# Mutational analysis of a nanobody designed against a dinitrogenase cofactor biosynthesis protein

The target is the dinitrogenase iron-molybdenum cofactor biosynthesis protein from Desulfonatronovibrio.

Target sequence: MAPFKNPENIRALVTVHDHNISPRFDHTLEVLIVEKSSDGRIVDRKNLLLSEPSAEEVCNIVQTESVRDVICGGLDEEFYQYLTWKKITVYDNIIGPVDSVLNAWQKNRLKQDKIFR

Starting nanobody, numbered sequentially along the chain: QVQLVESGGGLVQTGDSLRLSCAASGRDFSDYSMGWFRQAPGKERELVAAIQAFRGKIYYADFAKGRFTISRDNAKNMLYLRMSSLKPEDTAVYYCAASLGLHSDWRVSHVNYWGQGTQVTVSS

Backbone model:
């Protein structure tokens, strides 16, 4: 795994279902990895598909992709505590379109338990 | 990155006890879940015991329960396996393993780093 070329950039993992945040972390089949620069511009993005739903595999992708922020829907307490123990910032219980949620994240205005239209 | 070096293997007799050690080099040892696997000639590599980094949950294979004890010392970057009541069927190469992942059931595919192994031979 290659390190970031610019250490000021931040990566987020977003759980995705049909262009929206996936309702449940452990039912996720698609994750989006986005990287933003310090000024909030998206500098890279990629989608990863899982062959079957697995909260453990999503957590493992967080580690292998050097993710700092996780953006997801419903998240069991065990996985929330694991991610925070790994010093990941978790925005859980997010509802809404991925693009709207990413816009808030880029502006450092995303908060947990938020619904977007 | 972590490098793992096992020691403590050898030839022992049925019923003996033996303690294996694994020295880890590298940073952030406490972030790794650690485990022992073994492989007898002609057999698949199998989990013996593991200790998760997150909250220290310990996991034993059925054959190890009651006879083997896994432990770790994060201050010294050491992982241990105390084996008692050894049987000839415990003869194998024993491997130290490290994982950065979260796993409720350890498989060979979950291991990120392996040691070179230490031979344990139990004579009848």
């Amino acid at each position: 795994m290659a390190p970031f070329k610019n250490p000021e950039n931040i990566r987020a993992l977003v759980t995705v279902h049909d262009h929206n945040i996936s309702p449940r972390f452990d039912h996720t089949l698609e994750v989006l990895i986005v990287e933003k620069s310090s000024d909030g511009r998206i500098v890279d993005r990629k989608n990863l598909l899982l062959s079957e739903p697995s909260a453990e595999e999503v957590c493992n992708i967080v580690q292998t992709e050097s993710v700092r922020d996780v953006i997801c829907g419903g998240l069991d307490e065990e996985f929330y505590q694991y991610l925070t123990w790994k010093k990941i910032t978790v925005y859980d219980n997010i509802i809404g379109p991925v693009d709207s949620v990413l816009n808030a994240w880029q502006k450092n205005r995303l908060k947990q338990d938020k619904i977007f239209r | 990155q972590v490098q793992l070096v096992e020691s403590g293997g050898g030839l022992v007799q049925t019923g003996d006890s033996l303690r294996l050690s694994c020295a880890a080099s590298g940073r952030d040892f406490s972030d790794y879940s650690m485990g022992w696997f073994r492989q007898a000639p002609g057999k698949e590599r199998e989990l013996v015991a593991a200790i998760q980094a997150f909250r220290g949950k310990i996991y034993y294979a059925d054959f190890a329960k009651g006879r083997f004890t896994i432990s770790r010392d994060n201050a010294k970057n050491m992982l241990y396996l105390r084996m008692s009541s050894l049987k000839p069927e415990d003869t194998a190469v024993y491997y130290c393993a490290a994982s950065l992942g979260l796993h409720s059931d350890w498989r060979v595919s979950h291991v990120n780093y392996w040691g070179q192994g230490t031979q344990v031979t139990v004579s009848s």

All structures and outcomes described here are computed predictions, not experimental measurements.

1. Here F54W is examined, with the starting design as the reference. The binder's Phe54, in CDR2, packs against target Gln81, Tyr82 and Trp85. Predicted binding is essentially unaffected, and the mutation is not retained. Trp54 meets the same three residues, which suggests that this helical patch accommodates a larger aromatic ring without benefiting from it.

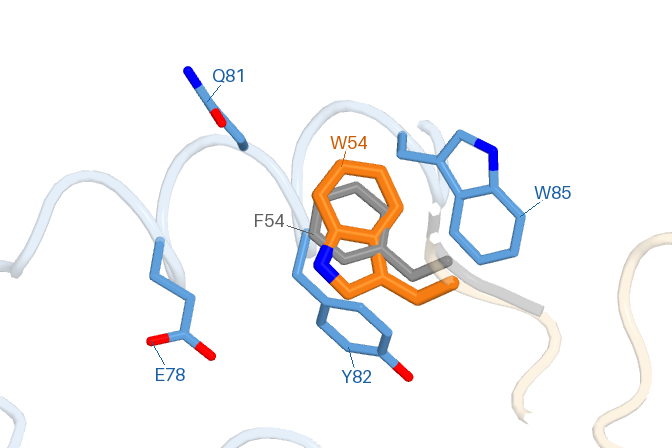
F54W beside target Gln81, Tyr82 and Trp85, with the old side chain in gray, the new one in orange and target residues in blue. The close-ups each come from a single predicted structure, whose polar contacts are dashed; only those that persist from model to model count as bonds in the text.

2. F54L replaces the same ring, which lies against target Gln81, Tyr82 and Trp85, with a branched aliphatic group. In the modelled complex, this variant is predicted to bind less favorably than the reference. No reliable binding arrangement emerges, and Phe54 stays. Since tryptophan is tolerated, the patch probably calls for a broad aromatic face, not hydrophobicity alone.

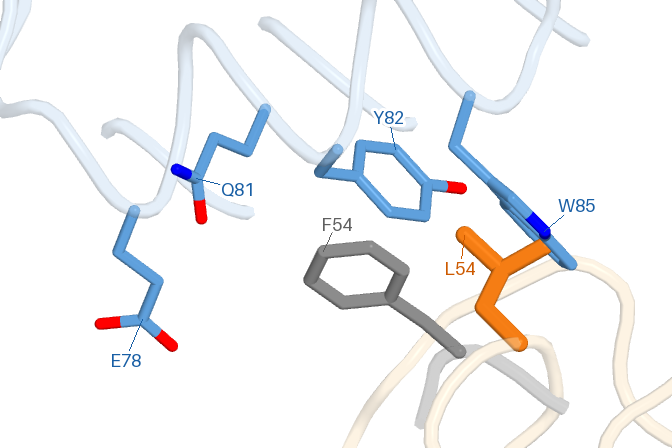
F54L overlaid on the reference pose, near target Gln81, Tyr82 and Trp85.

3. S30K+L100Q+G101P alters binder Ser30, which has no persistent contact, and two CDR3 residues: Leu100 grazes target Gln63, Tyr82 and Lys86, while Gly101 grazes Asn60 and Tyr82. The binder bearing these mutations is predicted to engage the target less tightly than the reference does. It cannot be placed with confidence and is set aside. Proline may restrict the CDR3 backbone, although its effect is not isolated.

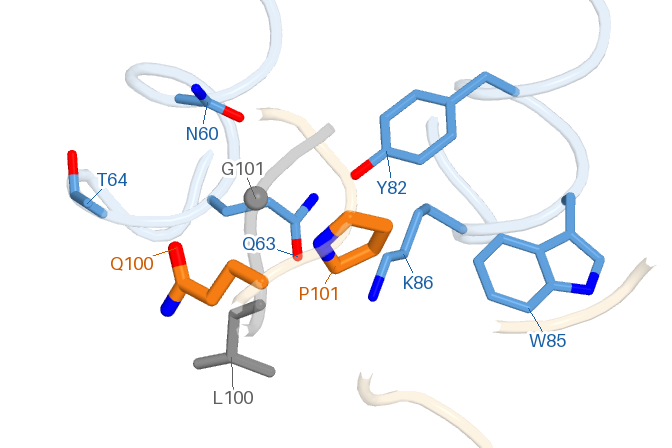
L100Q+G101P overlaid on the reference pose, near target Asn60, Gln63, Tyr82 and Lys86.

4. R55F+I58T changes CDR2, where Arg55 hydrogen-bonds to target Gln81 and Ile58 makes no lasting contact. Following these mutations, the complex shows greatly improved predicted binding, and the variant becomes the reference. Phe55 packs against target Glu78, Phe79 and Tyr82, whereas Thr58 still has no stable partner. Binder Gln52 gains a hydrogen bond to target Glu56. Meanwhile, binder Ala53 and Leu102 lose their packing against target Trp85 and Phe79, respectively, and binder Ser104 loses its backbone hydrogen bond to Glu56. Seating a phenyl ring among the target's aromatic residues plausibly outweighs these losses, though neither mutation is tested alone.

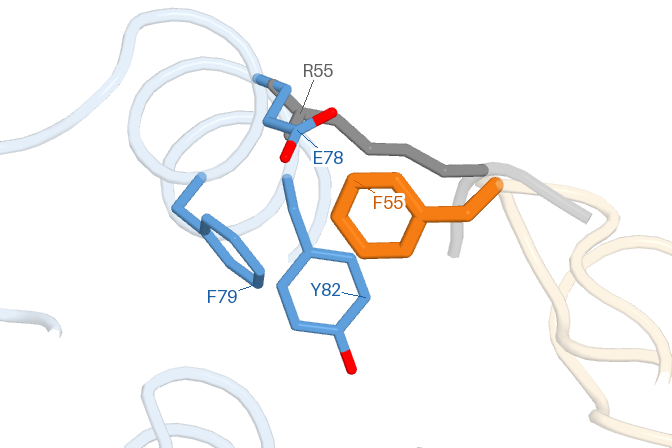
R55F near target Glu78, Phe79 and Tyr82, with the earlier binder overlaid on the variant's pose.

5. G101D adds a carboxylate at binder Gly101, which only brushes target Asn60. Binding is modelled for this variant, and the result is a loss relative to the reference, so glycine is kept. Asp101 makes only marginal contact with target Asn60 and Gln63, which does little to explain the loss. The loop may depend on the conformational freedom of glycine.

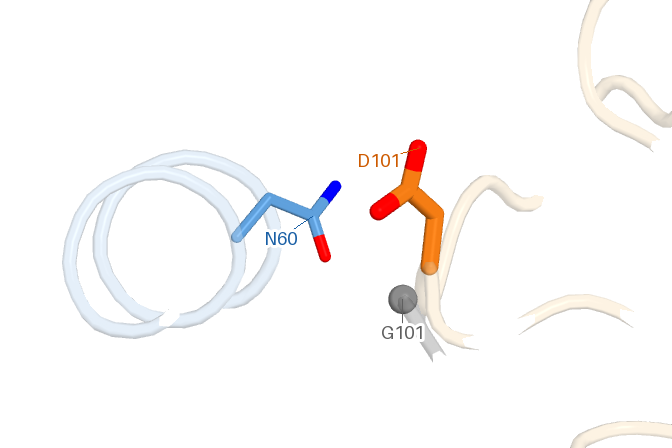
G101D beside target Asn60.

6. D31Y+A53L+K57Y spans CDR1 and CDR2. Binder Asp31 rests against target Trp85, Ala53 now has no regular contact, and Lys57 grazes target Glu56. Bearing these substitutions, the binder is expected to bind much less strongly, and the reference stands. The variant has no dependable pose. Added bulk may crowd the edge of the interface, but no single mutation can be blamed.

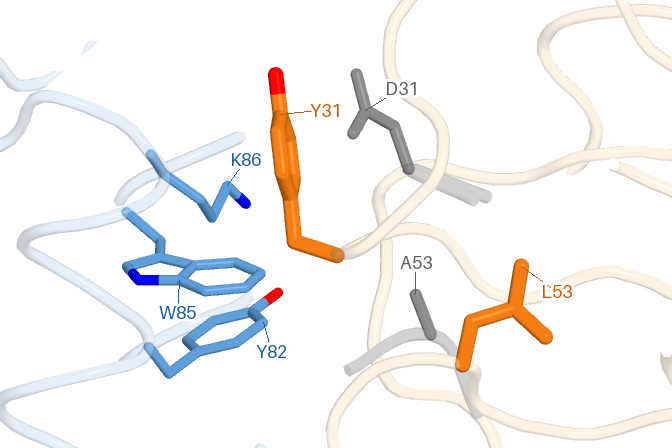
D31Y+A53L near target Tyr82, Trp85 and Lys86.

7. Here L100S+L102R is examined. Binder Leu100 lightly touches target Gln63 and Lys86, while Leu102 packs against target Glu56 and Tyr82 and hydrogen-bonds to Asn60 through its backbone. Predicted binding is sharply diminished, and the pair is discarded. The new contacts cannot be established. Although arginine could in principle pair with Glu56, its long, charged side chain may fit poorly where leucine sits, and Ser100 may also contribute.

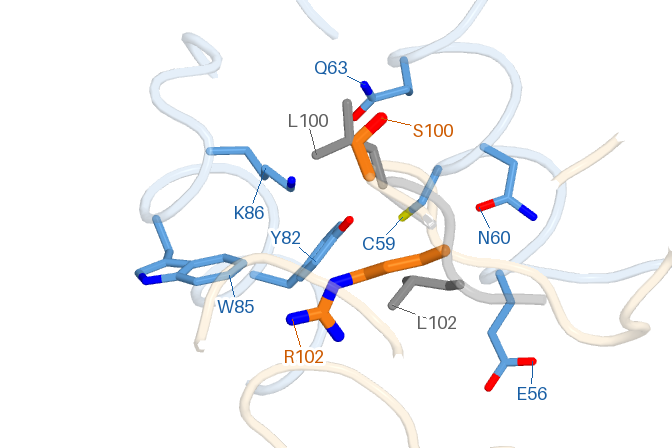
L100S+L102R overlaid on the reference pose, near target Glu56, Asn60, Tyr82 and Lys86.

8. Q52N+F55L+L100D affects three binder residues: Gln52, hydrogen-bonded to target Glu56; Phe55, seated against target Glu78, Phe79 and Tyr82; and Leu100, grazing target Gln63 and Lys86. In the computed complex, this variant is predicted to bind far less favorably than the reference, and it is dropped. Its placement is uncertain. Asparagine may fall short of Glu56, leucine lacks the aromatic face, and aspartate adds charge, so several causes are plausible.

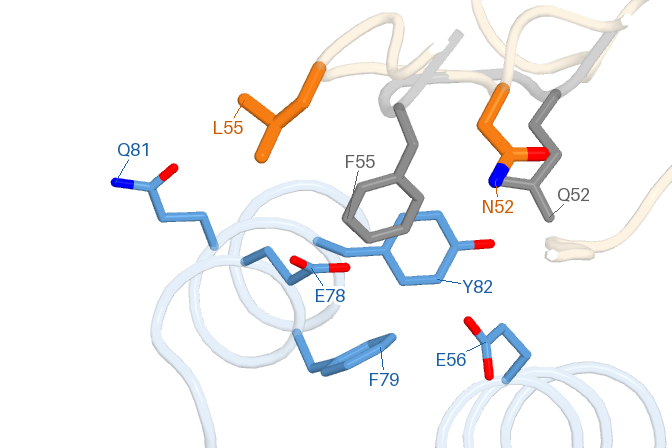
Q52N+F55L near target Glu56, Glu78, Phe79 and Tyr82.

9. L102I+H103Y+S104Q changes consecutive CDR3 residues. Leu102 lies against target Glu56 and Tyr82 with a backbone hydrogen bond to Asn60, binder His103 skims Asn60, and binder Ser104 no longer has a steady partner. The variant is predicted to engage the target more tightly than the reference does, and replaces it. Ile102 preserves the contacts of leucine, Tyr103 packs against Asn60, and Gln104 just reaches Glu56. Fuller coverage of Asn60 by the larger ring is a likely contributor, but the gain belongs to the three mutations together.

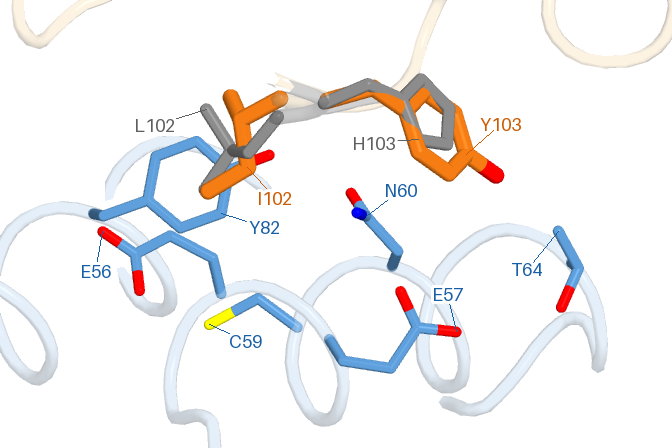
L102I+H103Y near target Glu56, Asn60 and Tyr82.

10. F54W+L100M+Y103F alters binder Phe54, which contacts target Gln81, Tyr82 and Trp85; Leu100, which grazes target Gln63, Tyr82 and Lys86; and Tyr103, which covers target Asn60. Following these mutations, the complex shows severely impaired predicted binding, and none is retained. No trustworthy pose is found. Because F54W alone is neutral in the starting design, Met100 or the missing tyrosine hydroxyl may be responsible, although tryptophan could also fit less well now that Phe55 is its neighbor.

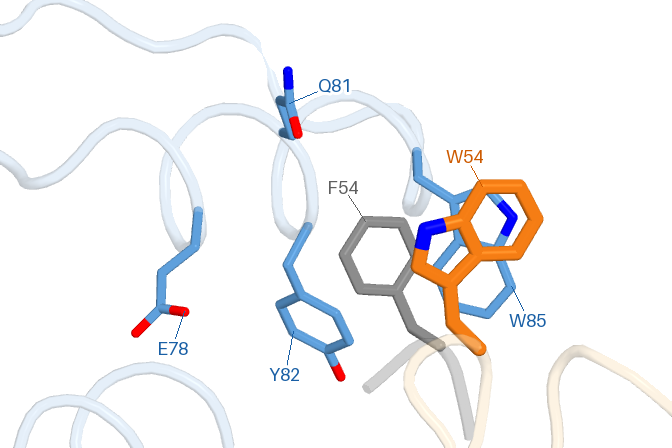
F54W overlaid on the reference pose, near target Gln81, Tyr82 and Trp85.

11. F54L+I102Y+Y103T redistributes the binder's aromatic rings. Phe54 contacts target Gln81, Tyr82 and Trp85; Ile102 contacts target Glu56, Tyr82 and Asn60; and Tyr103 also lies against Asn60. Binding is modelled for this variant, and the result is a large loss relative to the reference, which is kept. The geometry of the complex is unresolved. F54L is already unfavorable alone in the starting design, and crowding at 102 or reduced packing at 103 may compound it.

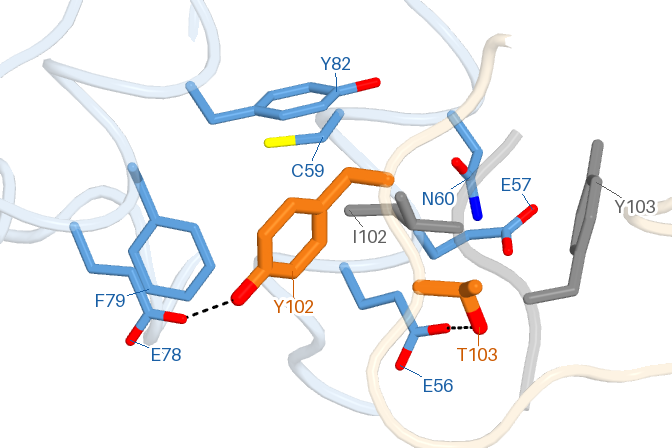
I102Y+Y103T near target Glu56, Asn60, Phe79 and Tyr82.

12. G101N places a neutral amide at binder Gly101, which lightly touches target Asn60. Bearing this substitution, the binder is expected to bind less strongly, and glycine again stays. Asn101 nevertheless packs against Asn60, and binder Tyr103 gains packing against target Glu57, so the contacts do not explain the result. With aspartate and asparagine both unfavorable, backbone strain or limited space is a likelier cause than charge alone.

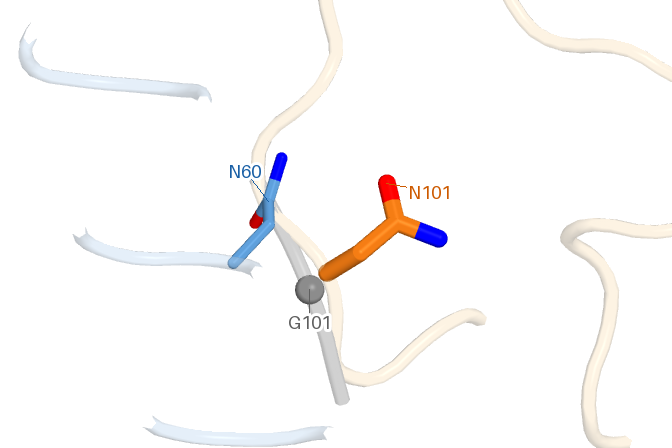
G101N beside target Asn60.

13. Here Q104N is examined, shortening by one methylene a binder side chain that only grazes target Glu56. Predicted binding is enhanced, and the variant becomes the reference. Asn104 forms a hydrogen bond to Glu56. The shorter side chain probably presents its amide to the carboxylate in a better geometry, with less flexibility to lose on binding.

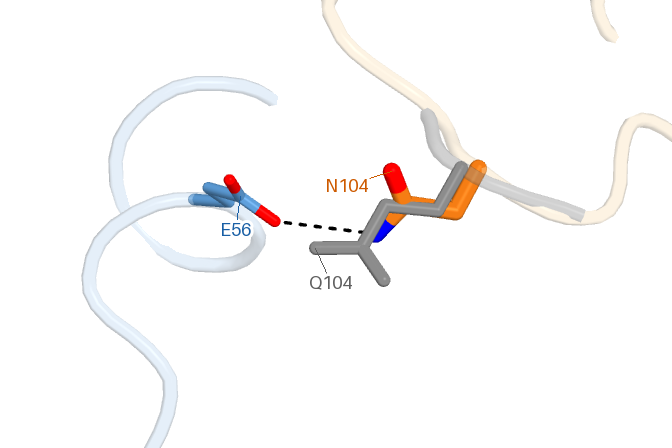
Q104N beside target Glu56.

14. Q52R+A53L+G101P replaces binder Gln52, which hydrogen-bonds to target Glu56, together with Ala53 and Gly101, which brush target Trp85 and Asn60, respectively. The variant is predicted to engage the target far less tightly than the reference does, and is not adopted. It cannot be positioned reliably. The loss is consistent with a preference for glycine at 101, though larger side chains at 52 and 53 could also disturb CDR2.

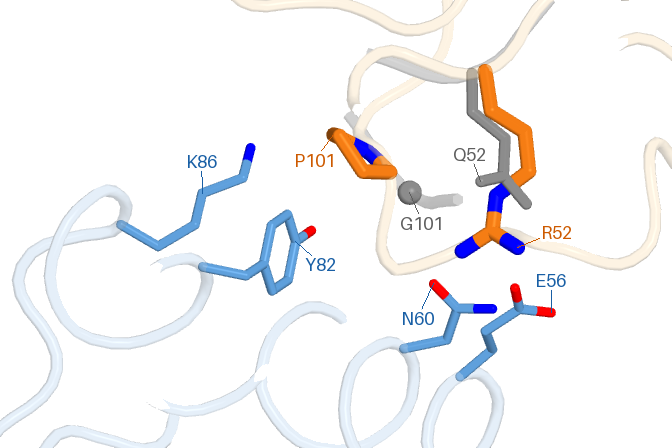
Q52R+G101P overlaid on the reference pose, near target Glu56, Asn60 and Tyr82.

15. Y103N exchanges the binder ring that covers target Asn60 for a small amide. Following this mutation, the complex shows greatly impaired predicted binding, so Tyr103 remains. Asn103 hydrogen-bonds to target Glu57, binder Asp31 gains a salt bridge to target Lys86, and binder Ile102 gains packing against target Cys59. However, binder Phe54 and Phe55 lose their packing against target Gln81 and Tyr82, respectively, and a backbone hydrogen bond that the reference makes from Leu100 to target Lys86 disappears. The tyrosine thus appears to help orient the whole binder, and the new contacts do not compensate for its removal.

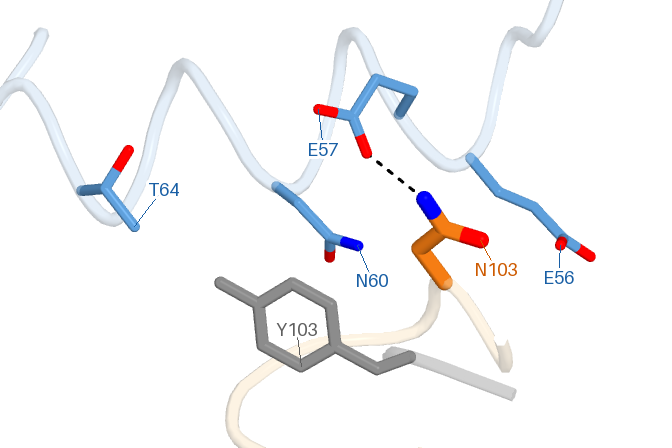
Y103N near target Glu56, Glu57 and Asn60.

The best design overall is variant 13, which carries R55F+I58T+L102I+H103Y+S104N relative to the starting nanobody. It is predicted to bind far better than the start, and its interface is modelled with confidence.

Final sequence: QVQLVESGGGLVQTGDSLRLSCAASGRDFSDYSMGWFRQAPGKERELVAAIQAFFGKTYYADFAKGRFTISRDNAKNMLYLRMSSLKPEDTAVYYCAASLGIYNDWRVSHVNYWGQGTQVTVSS

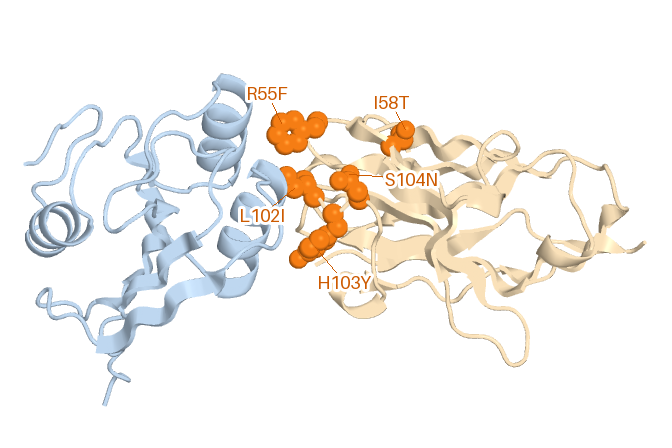
The final complex, with the target in pale blue, the binder in pale orange and the side chains that differ from the start as orange spheres.

Against this target, the predictions favor aromatic packing from CDR2. Binder Phe54 covers target Gln81, Tyr82 and Trp85, while binder Phe55 covers target Glu78, Phe79 and Tyr82. Asp31 of CDR1 adds packing against Trp85. In CDR3, they favor a branched aliphatic residue at 102 against target Glu56 and Tyr82, and tyrosine at 103 against target Asn60. The binder's neutral amides Gln52 and Asn104 hydrogen-bond to Glu56, and the backbones of Leu100 and Ile102 bond to target Lys86 and Asn60, respectively.

The predictions most directly disfavor leucine at binder position 54, asparagine at 103, and aspartate or asparagine in place of Gly101. Proline at 101, arginine or tyrosine at 102, leucine at 53 and replacements of Gln52 or Leu100 also warrant caution, although they appear only in combinations. Extra contacts are not favored when they come at the expense of the aromatic packing around target Tyr82.